We start with a 121-residue nanobody, modelled against the sulfurtransferase complex subunit TusB from Nitrincola.

The target: MTTLHTLNQAPSNVNLMQSCVGSLQPDDTLLLIEDGVYWLLNTHRAKLPAALKIKALRLDAQARGLTPLVSEVDLIEMDEFINLSVLHNKIVSWF

The starting nanobody: QVQLQESGGGLVQAGGSLRLSCAASGRTFRIYFVGWFRQAPGTEREFVAAIMWLDGNTYYADSVKGRFTISIDKAKNTVYLQMNSLKPEDTAVYYCAALAYEGENEMKAYWGQGTQVTVSS

Folding the sequences together gives this model.
């Protein structure tokens, strides 16, 4: 069993991200939503483990103008979120 | 706990229609979404369609857009997949799955047992 973690707060809330990362297991996925997508900017992403599986909702990144600044392979649509949710079987929200 | 039971599968000719049902029971007020997935022999299970339990927003795989419609009857706790213009490529076991709240910040996936859809040419 693996867990999909969602996190919605910007890098100004470092403690929330630290708690989330501390709870991750090897095959877990971190999905950034809303303001959490700012963590994918290079300066913020560099503070996180390099091997961390990170995704972000494309709509949230687009709404914040981040699409040209982040890797396309990290962006997902809502249908992929739905698929990940059932693949992992368990979802934990960090807010 | 949420339990799901699919029904409505069967054999249909290409171009035909079929309606699948997913009856939910248990703590259904905790459901976040219900979706349909399918798996043909020798392939990975793939997303088909989903509906958000509360607001009714729907999502579809590109391969079924315009042909399939997902809907919900909350009074019966049942989600429907209307499949029109069926193709042999739609042949698969169709599973419903629900994502439901289990605690303050946790959700869990629940799966039905599947119903066979066979589309003959």
């Amino acid at each position: 069993m693996t867990t999909l973690h969602t996190l919605n707060q910007a890098p100004s809330n470092v403690n929330l991200m630290q708690s989330c990362v501390g709870s991750l297991q090897p095959d877990d996925t971190l999905l950034l939503i809303e303001d959490g997508v700012y963590w994918l900017l290079n300066t913020h992403r560099a503070k996180l483990p390099a091997a961390l599986k990170i995704k972000a909702l494309r709509l949230d990144a687009q709404a914040r103008g981040l699409t040209p600044l982040v890797s396309e392979v990290d962006l997902i649509e809502m249908d992929e979120f739905i698929n990940l949710s059932v693949l992992h079987n368990k979802i934990v929200s960090w807010f | 706990q949420v339990q799901l039971q699919e029904s409505g599968g069967g054999l249909v000719q290409a171009g035909g229609s079929l309606r699948l049902s997913c009856a939910a029971s248990g703590r259904t007020f905790r459901i976040y979404f219900v979706g349909w997935f399918r798996q043909a022999p020798g392939t990975e299970r793939e997303f088909v369609a989903a509906i958000m339990w509360l607001d009714g927003n729907t999502y579809y795989a590109d391969s079924v857009k315009g042909r399939f419609t997902i809907s919900i009857d909350k009074a019966k706790n049942t989600v429907y997949l209307q499949m029109n213009s069926l193709k042999p490529e739609d042949t698969a076991v169709y599973y419903c799955a629900a994502l439901a709240y289990e605690g303050e910040n946790e959700m869990k996936a629940y799966w039905g047992q599947g119903t066979q859809v066979t589309v003959s040419s």

Residues are numbered sequentially along each chain, not by an antibody scheme. Every structure and every effect on binding here is computed, not measured.

The nanobody sits on a target helix and the strand that follows it. Its Tyr32 lies against the target's Phe81, while Phe33, Phe47, Ala50, Met52 and Tyr59 surround the target's Ile82. Framework residues Phe37 and Trp111 cover the target's Val86. Along the strand, the binder's CDR3 residues Asn105, Met107 and Ala109 make backbone hydrogen bonds to Ser93, Ile91 and Asn89, respectively, and its Glu106 forms a salt bridge with Lys90. Each mutant is built from, and compared with, the best design so far, which we call the incumbent.

With Y59F, L99K and K108R, the predicted association with the target deteriorates sharply. Before, the binder's Tyr59 rests on Met78 and Ile82, Leu99 meets Ser85 and Ile91, and Lys108 grazes Asn89. The mutant has no reliable pose. A charge at the largely nonpolar site around position 99 is a plausible cause, but we cannot separate the three substitutions.

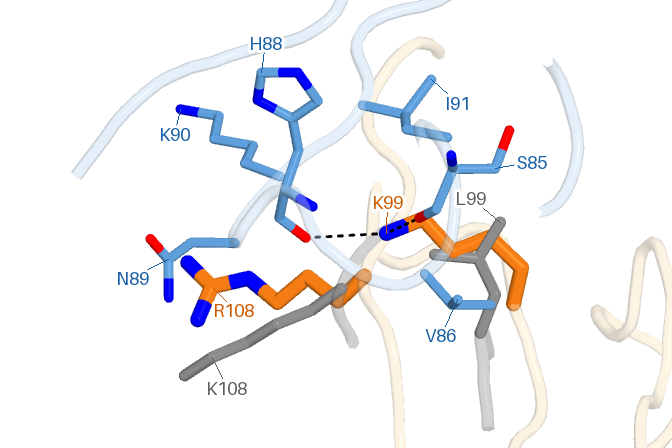
L99K and K108R near the target's Ser85, Asn89 and Ile91, with old side chains gray, new ones orange and target residues blue. Each close-up shows one of several predicted models, with close polar atoms joined by dashes; the text counts only contacts that most of the models share.

In the M107R mutant, the binder's predicted hold is much stronger. Arginine keeps methionine's backbone bond and packing with the target's Ile91, and adds a hydrogen bond to Ser93. Its long aliphatic stem and polar tip seem well matched to a nonpolar residue with a hydroxyl nearby. This becomes the incumbent.

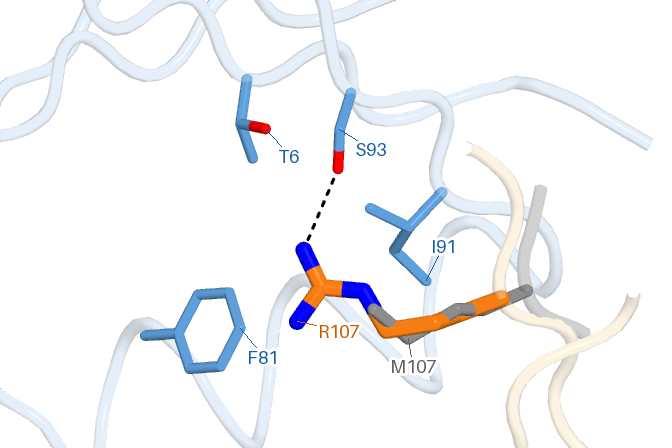
M107R with the target's Thr6, Phe81, Ile91 and Ser93.

N105S renders the binder far less sticky in the model. This CDR3 position keeps its backbone bond to the target's Ser93 but stops packing against Ser93 and Phe95. Serine is probably too short to cover that surface, so asparagine stays.

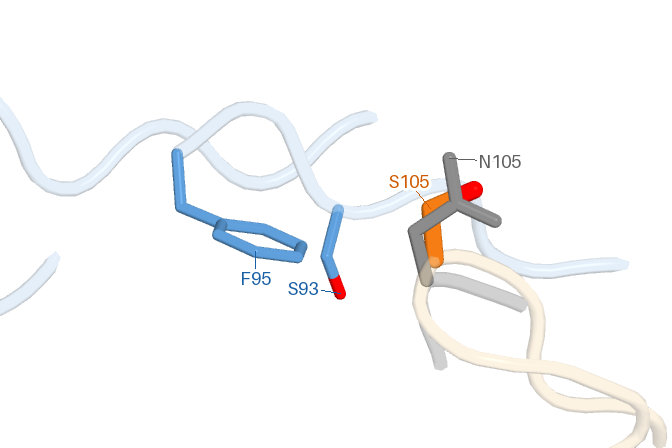
N105S with the target's Ser93 and Phe95.

The Y32F mutant brings no real predicted gain or loss. Either ring in CDR1 lies against the target's Phe81, suggesting that the hydroxyl contributes little. The incumbent stands.

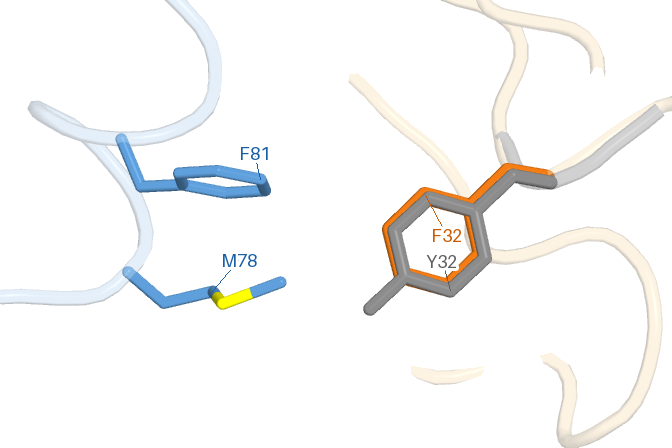
Y32F with the target's Met78 and Phe81.

The computed verdict on Y59K is strongly detrimental. Tyrosine in CDR2 covers the target's Met78 and Ile82; with lysine, the model cannot place the binder with confidence. A flexible, charged chain is probably a poor replacement for a broad ring on these nonpolar residues.

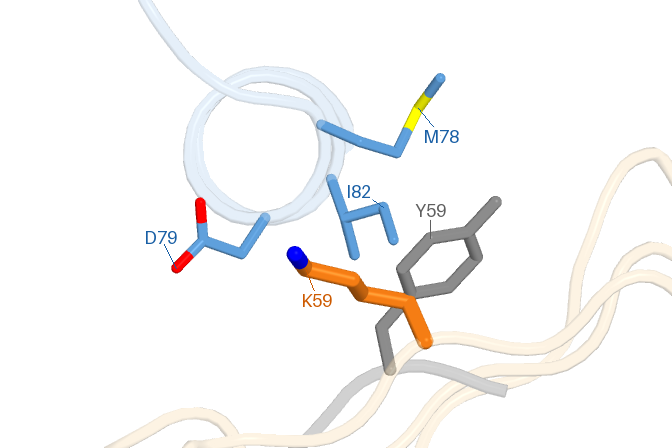
Y59K with the target's Met78, Asp79 and Ile82.

The mutant combining A50I, Y59R and N105D loses much of its predicted affinity. It has no dependable pose, so the fate of the old contacts with the target's Ile82, Met78, Ser93 and Phe95 is unknown. Arginine may repeat lysine's problem at 59, though crowding at 50 or the new charge at 105 could also contribute.

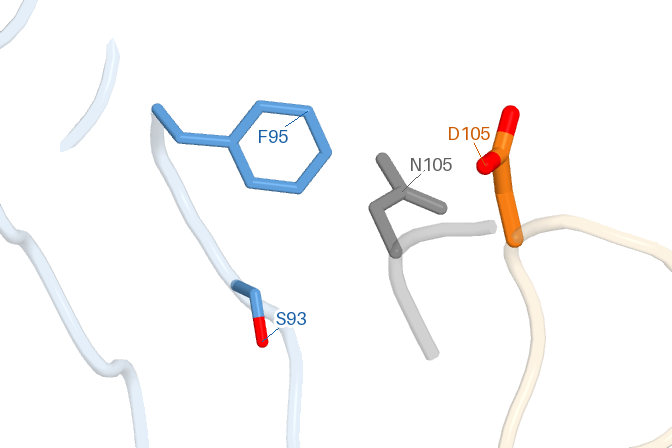
N105D with the target's Ser93 and Phe95, the mutant laid onto the earlier design's pose.

With F33N, the modelled association deteriorates severely. Phe33 in CDR1 spans the target's Ile82, Ser85 and Val86, and asparagine leaves no trustworthy pose. I infer that a small polar amide cannot replace the ring's cover of this helix face.

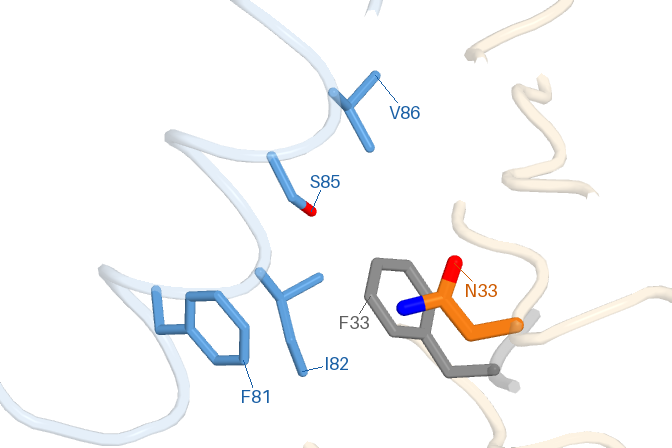
F33N with the target's Phe81, Ile82, Ser85 and Val86.

In the L99V mutant, the predicted hold is stronger. Leucine in CDR3 presses against the target's Ser85 and Ile91, whereas valine only brushes those two and Val86. The contacts do not explain the gain, though a smaller nonpolar side chain may fit more easily. Valine joins Arg107 in the incumbent.

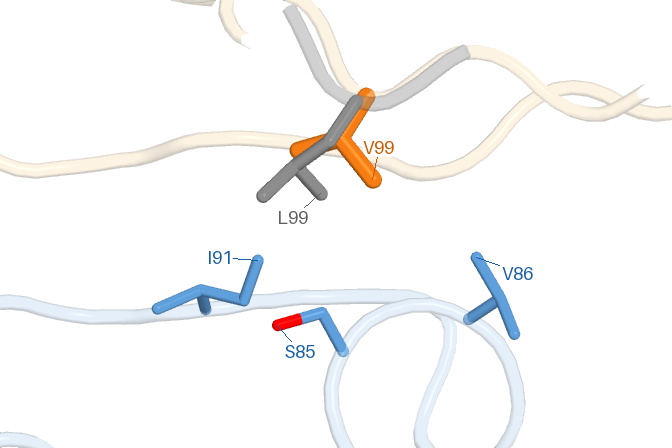
L99V with the target's Ser85, Val86 and Ile91.

Together, F33N, Y59E and N105L make the binder far less sticky in the prediction. The original residues cover the target's helix and Phe95, but the mutant cannot be reliably placed. F33N was very damaging alone, so we learn little about its companions.

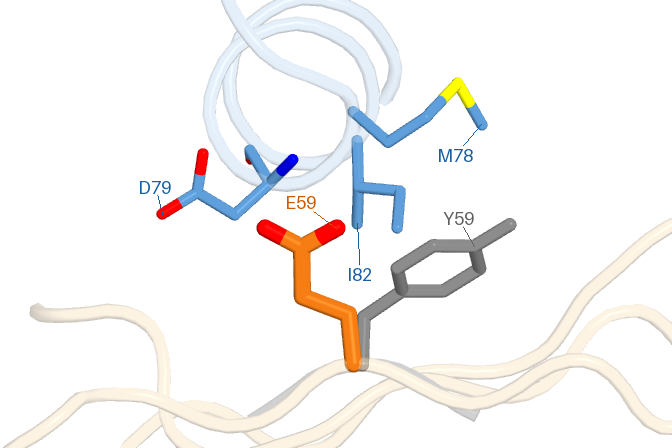
Y59E with the target's Met78, Asp79 and Ile82, the mutant laid onto the earlier design's pose.

Y32F, now alongside Val99, gives essentially no predicted gain or loss. The ring still meets the target's Phe81. Elsewhere, the binder's Met52 picks up Met78 and its Ala109 loses Val86. We keep tyrosine.

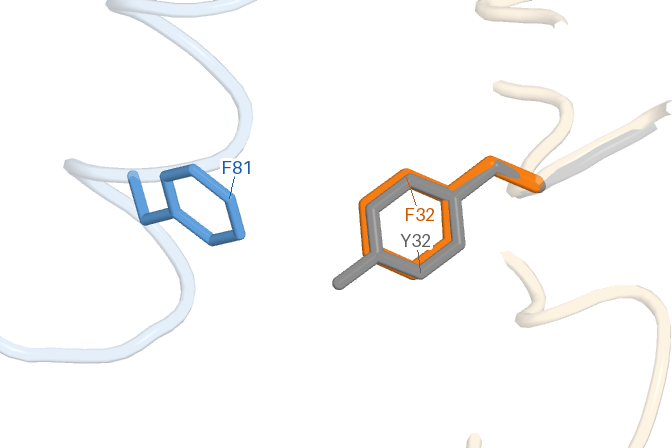
Y32F with the target's Phe81.

For F33T, N105Q and E106M, the computed verdict is heavily detrimental. Threonine merely grazes the target's Ile82, giving up Ser85 and Val86. Glutamine preserves the contacts with Ser93 and Phe95, while methionine lies against Lys90 but cannot form glutamate's salt bridge. The lost ring and the lost charge are both suspects.

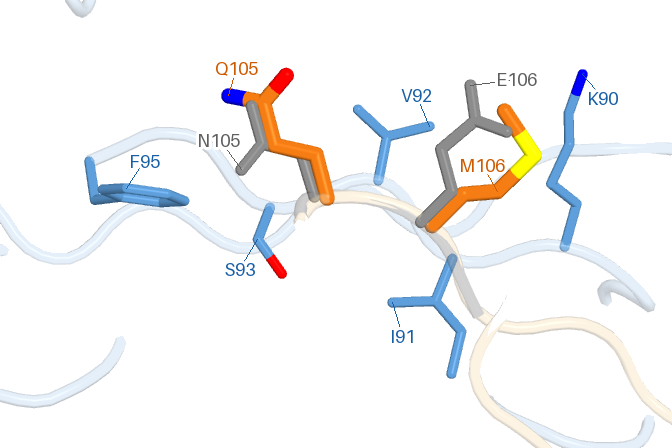
N105Q and E106M along the target's Lys90, Ile91, Val92, Ser93 and Phe95.

The F33S mutant loses a great deal of predicted affinity. Where phenylalanine covers the target's Ile82, Ser85 and Val86, serine makes no consistent contact. This single substitution strengthens the case for a large nonpolar side chain here.

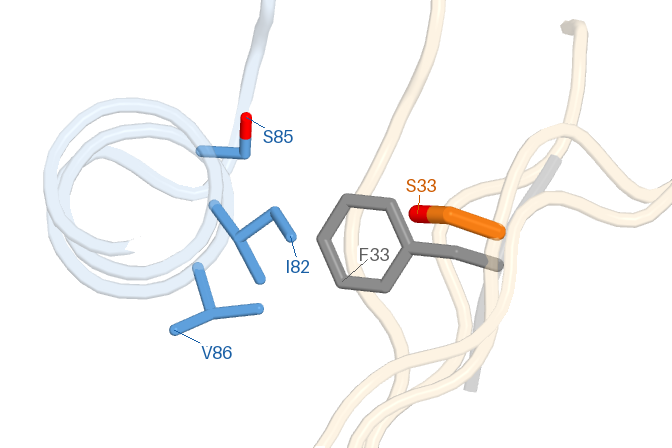
F33S with the target's Ile82, Ser85 and Val86.

With E106M, R107W and K108N, the predicted association deteriorates. Methionine gives up the salt bridge and only skims the target's Lys90, Ile91 and Val92. Tryptophan retains the Ile91 contacts but trades the hydrogen bond to Ser93 for packing. Position 108 stays at the fringe of Asn89 and Lys90. The lost polar interactions probably matter, though neither is isolated here.

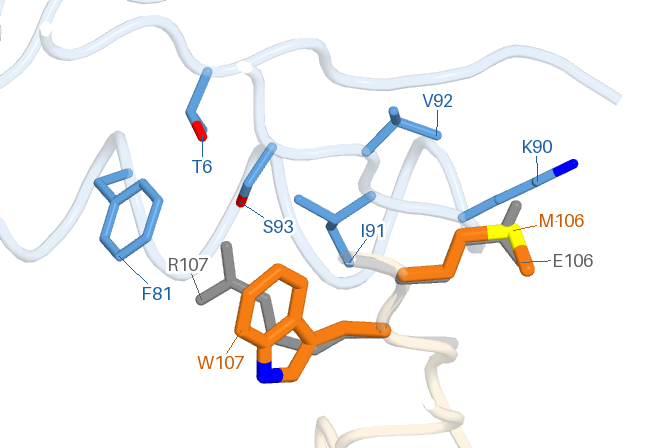
R107W and E106M with the target's Lys90, Ile91, Val92 and Ser93.

In the Y32M mutant, the modelled hold is much weaker. Methionine still reaches the target's Phe81, and the binder's Arg107 gains a hydrogen bond to Thr6. However, its Phe33 loses Val86, and its Ala109 loses both packing and backbone bonding with Asn89. Since phenylalanine is tolerated, a ring at 32 may help seat the wider interface.

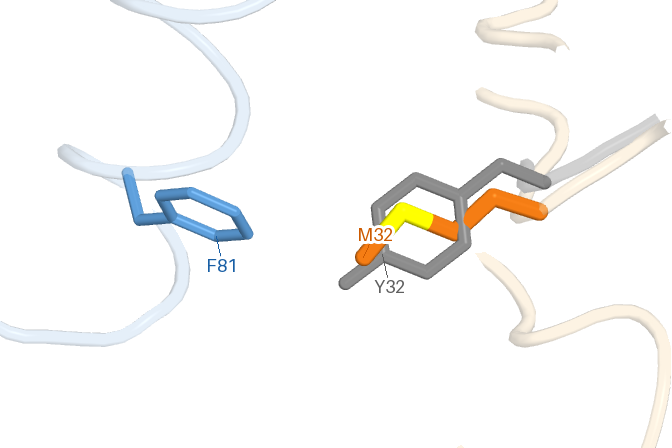
Y32M with the target's Phe81.

M52F, E104Y and A109P together render the binder stickier in the model. In CDR2, the incumbent's Met52 has no lasting contact, whereas phenylalanine reaches the target's Met78, Phe81 and Ile82. In CDR3, tyrosine settles against Phe95, which glutamate only brushes. Proline keeps the packing on Val86 and Asn89 but, lacking an amide hydrogen, loses the backbone bond to Asn89. The binder's Lys108 also comes to rest on Lys90. Added aromatic cover and a stiffer loop could both help, and all three substitutions enter the incumbent with the credit undivided.

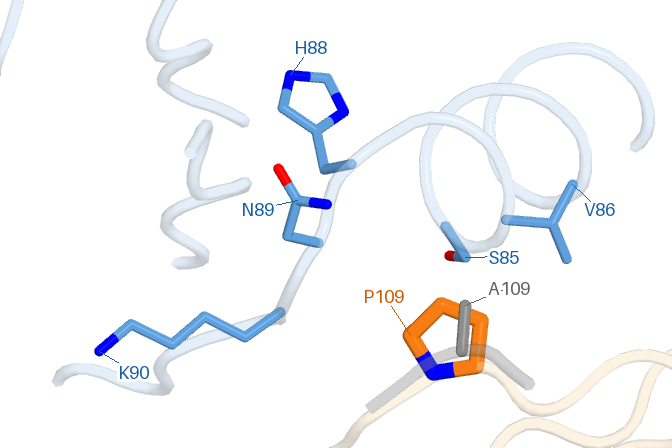
A109P with the target's Ser85, Val86 and Asn89.

The mutant with Y104P, R107M and P109V is one to drop, as it is predicted to bind worse. Proline at 104 hardly reaches the target's Phe95, and methionine forfeits the side-chain bond to Ser93. Valine restores the backbone bond to Asn89 and the binder's Asn105 gains packing on Ser93, but its Val99 and Lys108 lose their packing on Ser85 and Lys90. Undoing M107R probably contributes.

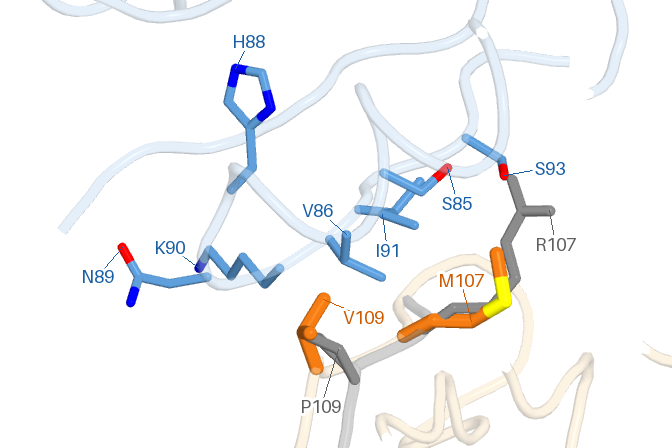
P109V and R107M with the target's Val86, Asn89, Ile91 and Ser93.

The computed verdict on N105Y is inconsequential. Like asparagine, tyrosine bonds to the target's Ser93 through its backbone and lies against Phe95. Recalling serine, we can infer that this position needs enough reach, with little reward for more bulk. Asparagine remains.

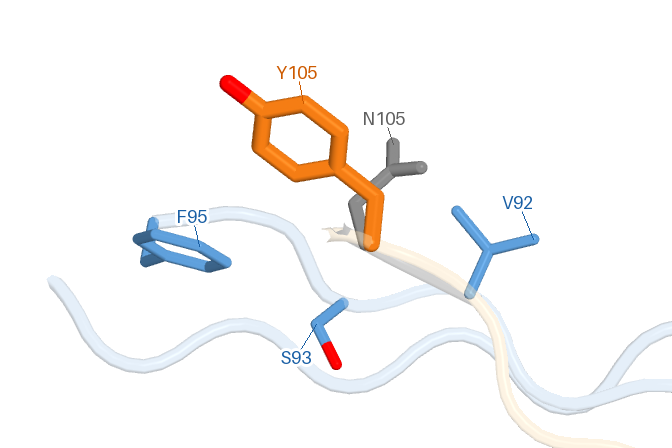
N105Y with the target's Val92, Ser93 and Phe95.

The P109T mutant loses predicted affinity. Threonine keeps the target's Val86, recovers the backbone bond to Asn89 and adds a hydrogen bond to the backbone of Ser85. Yet it stops packing on Asn89, and the binder's Val99 and Lys108 lose their packing, just as in the mutant carrying Val109. Proline may shape CDR3 in a way that outweighs those hydrogen bonds.

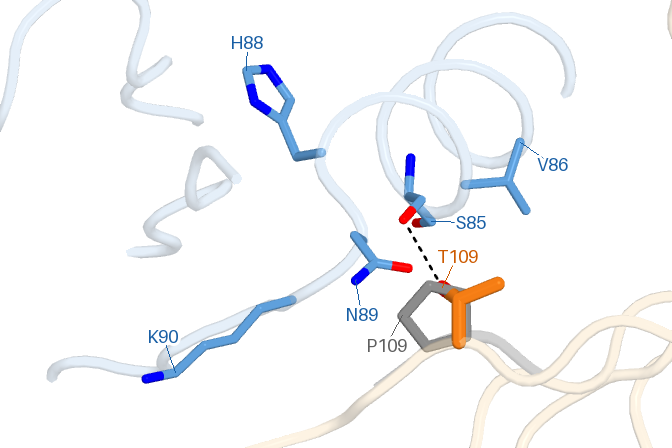
P109T with the target's Ser85, Val86 and Asn89.

With F33W, F52N and Y59I, the modelled association deteriorates. Tryptophan keeps the target's Ile82 but not Ser85 or Val86, and asparagine loses the contacts with Met78, Phe81 and Ile82. Isoleucine retains Met78 while exchanging Ile82 for Asp79. The binder's Asn105 gains packing on Ser93, but thinner cover of the helix probably dominates. No substitution can be singled out.

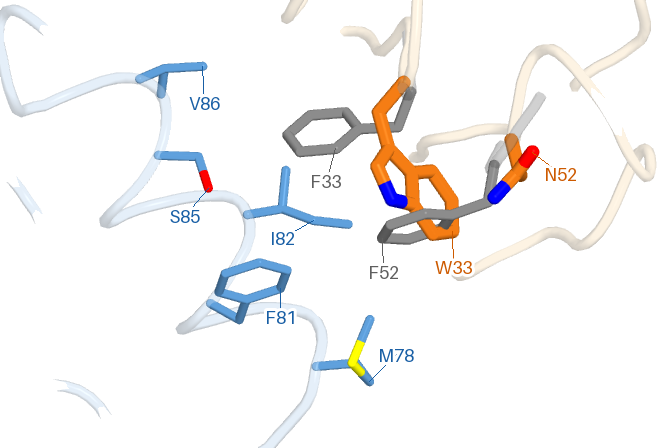
F33W and F52N with the target's Met78, Phe81, Ile82, Ser85 and Val86.

The best design overall therefore carries M52F, L99V, E104Y, M107R and A109P. Its interface is confidently modelled, and it is predicted to bind far better than the start.

Its sequence: QVQLQESGGGLVQAGGSLRLSCAASGRTFRIYFVGWFRQAPGTEREFVAAIFWLDGNTYYADSVKGRFTISIDKAKNTVYLQMNSLKPEDTAVYYCAAVAYEGYNERKPYWGQGTQVTVSS

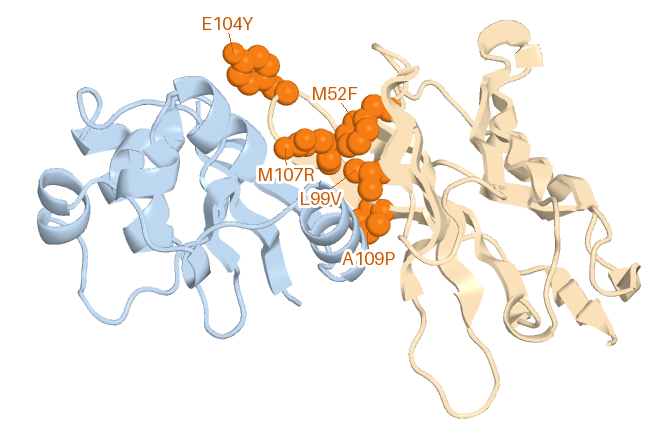
The whole final complex, with the target pale blue, the binder pale orange and side chains that differ from the start as orange spheres.

So what does this target want? On its helix, the predictions favor aromatic cover of Met78, Phe81, Ile82 and Val86. In the binder, that means tyrosine or phenylalanine at 32, phenylalanine at 33, tyrosine at 59 and probably phenylalanine at 52, supported by the framework rings at 37, 47 and 111. Valine is preferred to leucine at 99.

Along the target's strand, they favor backbone pairing with Ile91 and Ser93, and a binder arginine at 107 that also bonds to Ser93. Asparagine or tyrosine at 105 covers the target's Phe95, and proline suits 109. Tyrosine at 104 and glutamate at 106, opposite Lys90, look useful, though neither is tested alone.

The predictions argue against small polar residues at 33, a charge at 59, methionine at 32, serine at 105, and giving up Pro109 just to gain hydrogen bonds.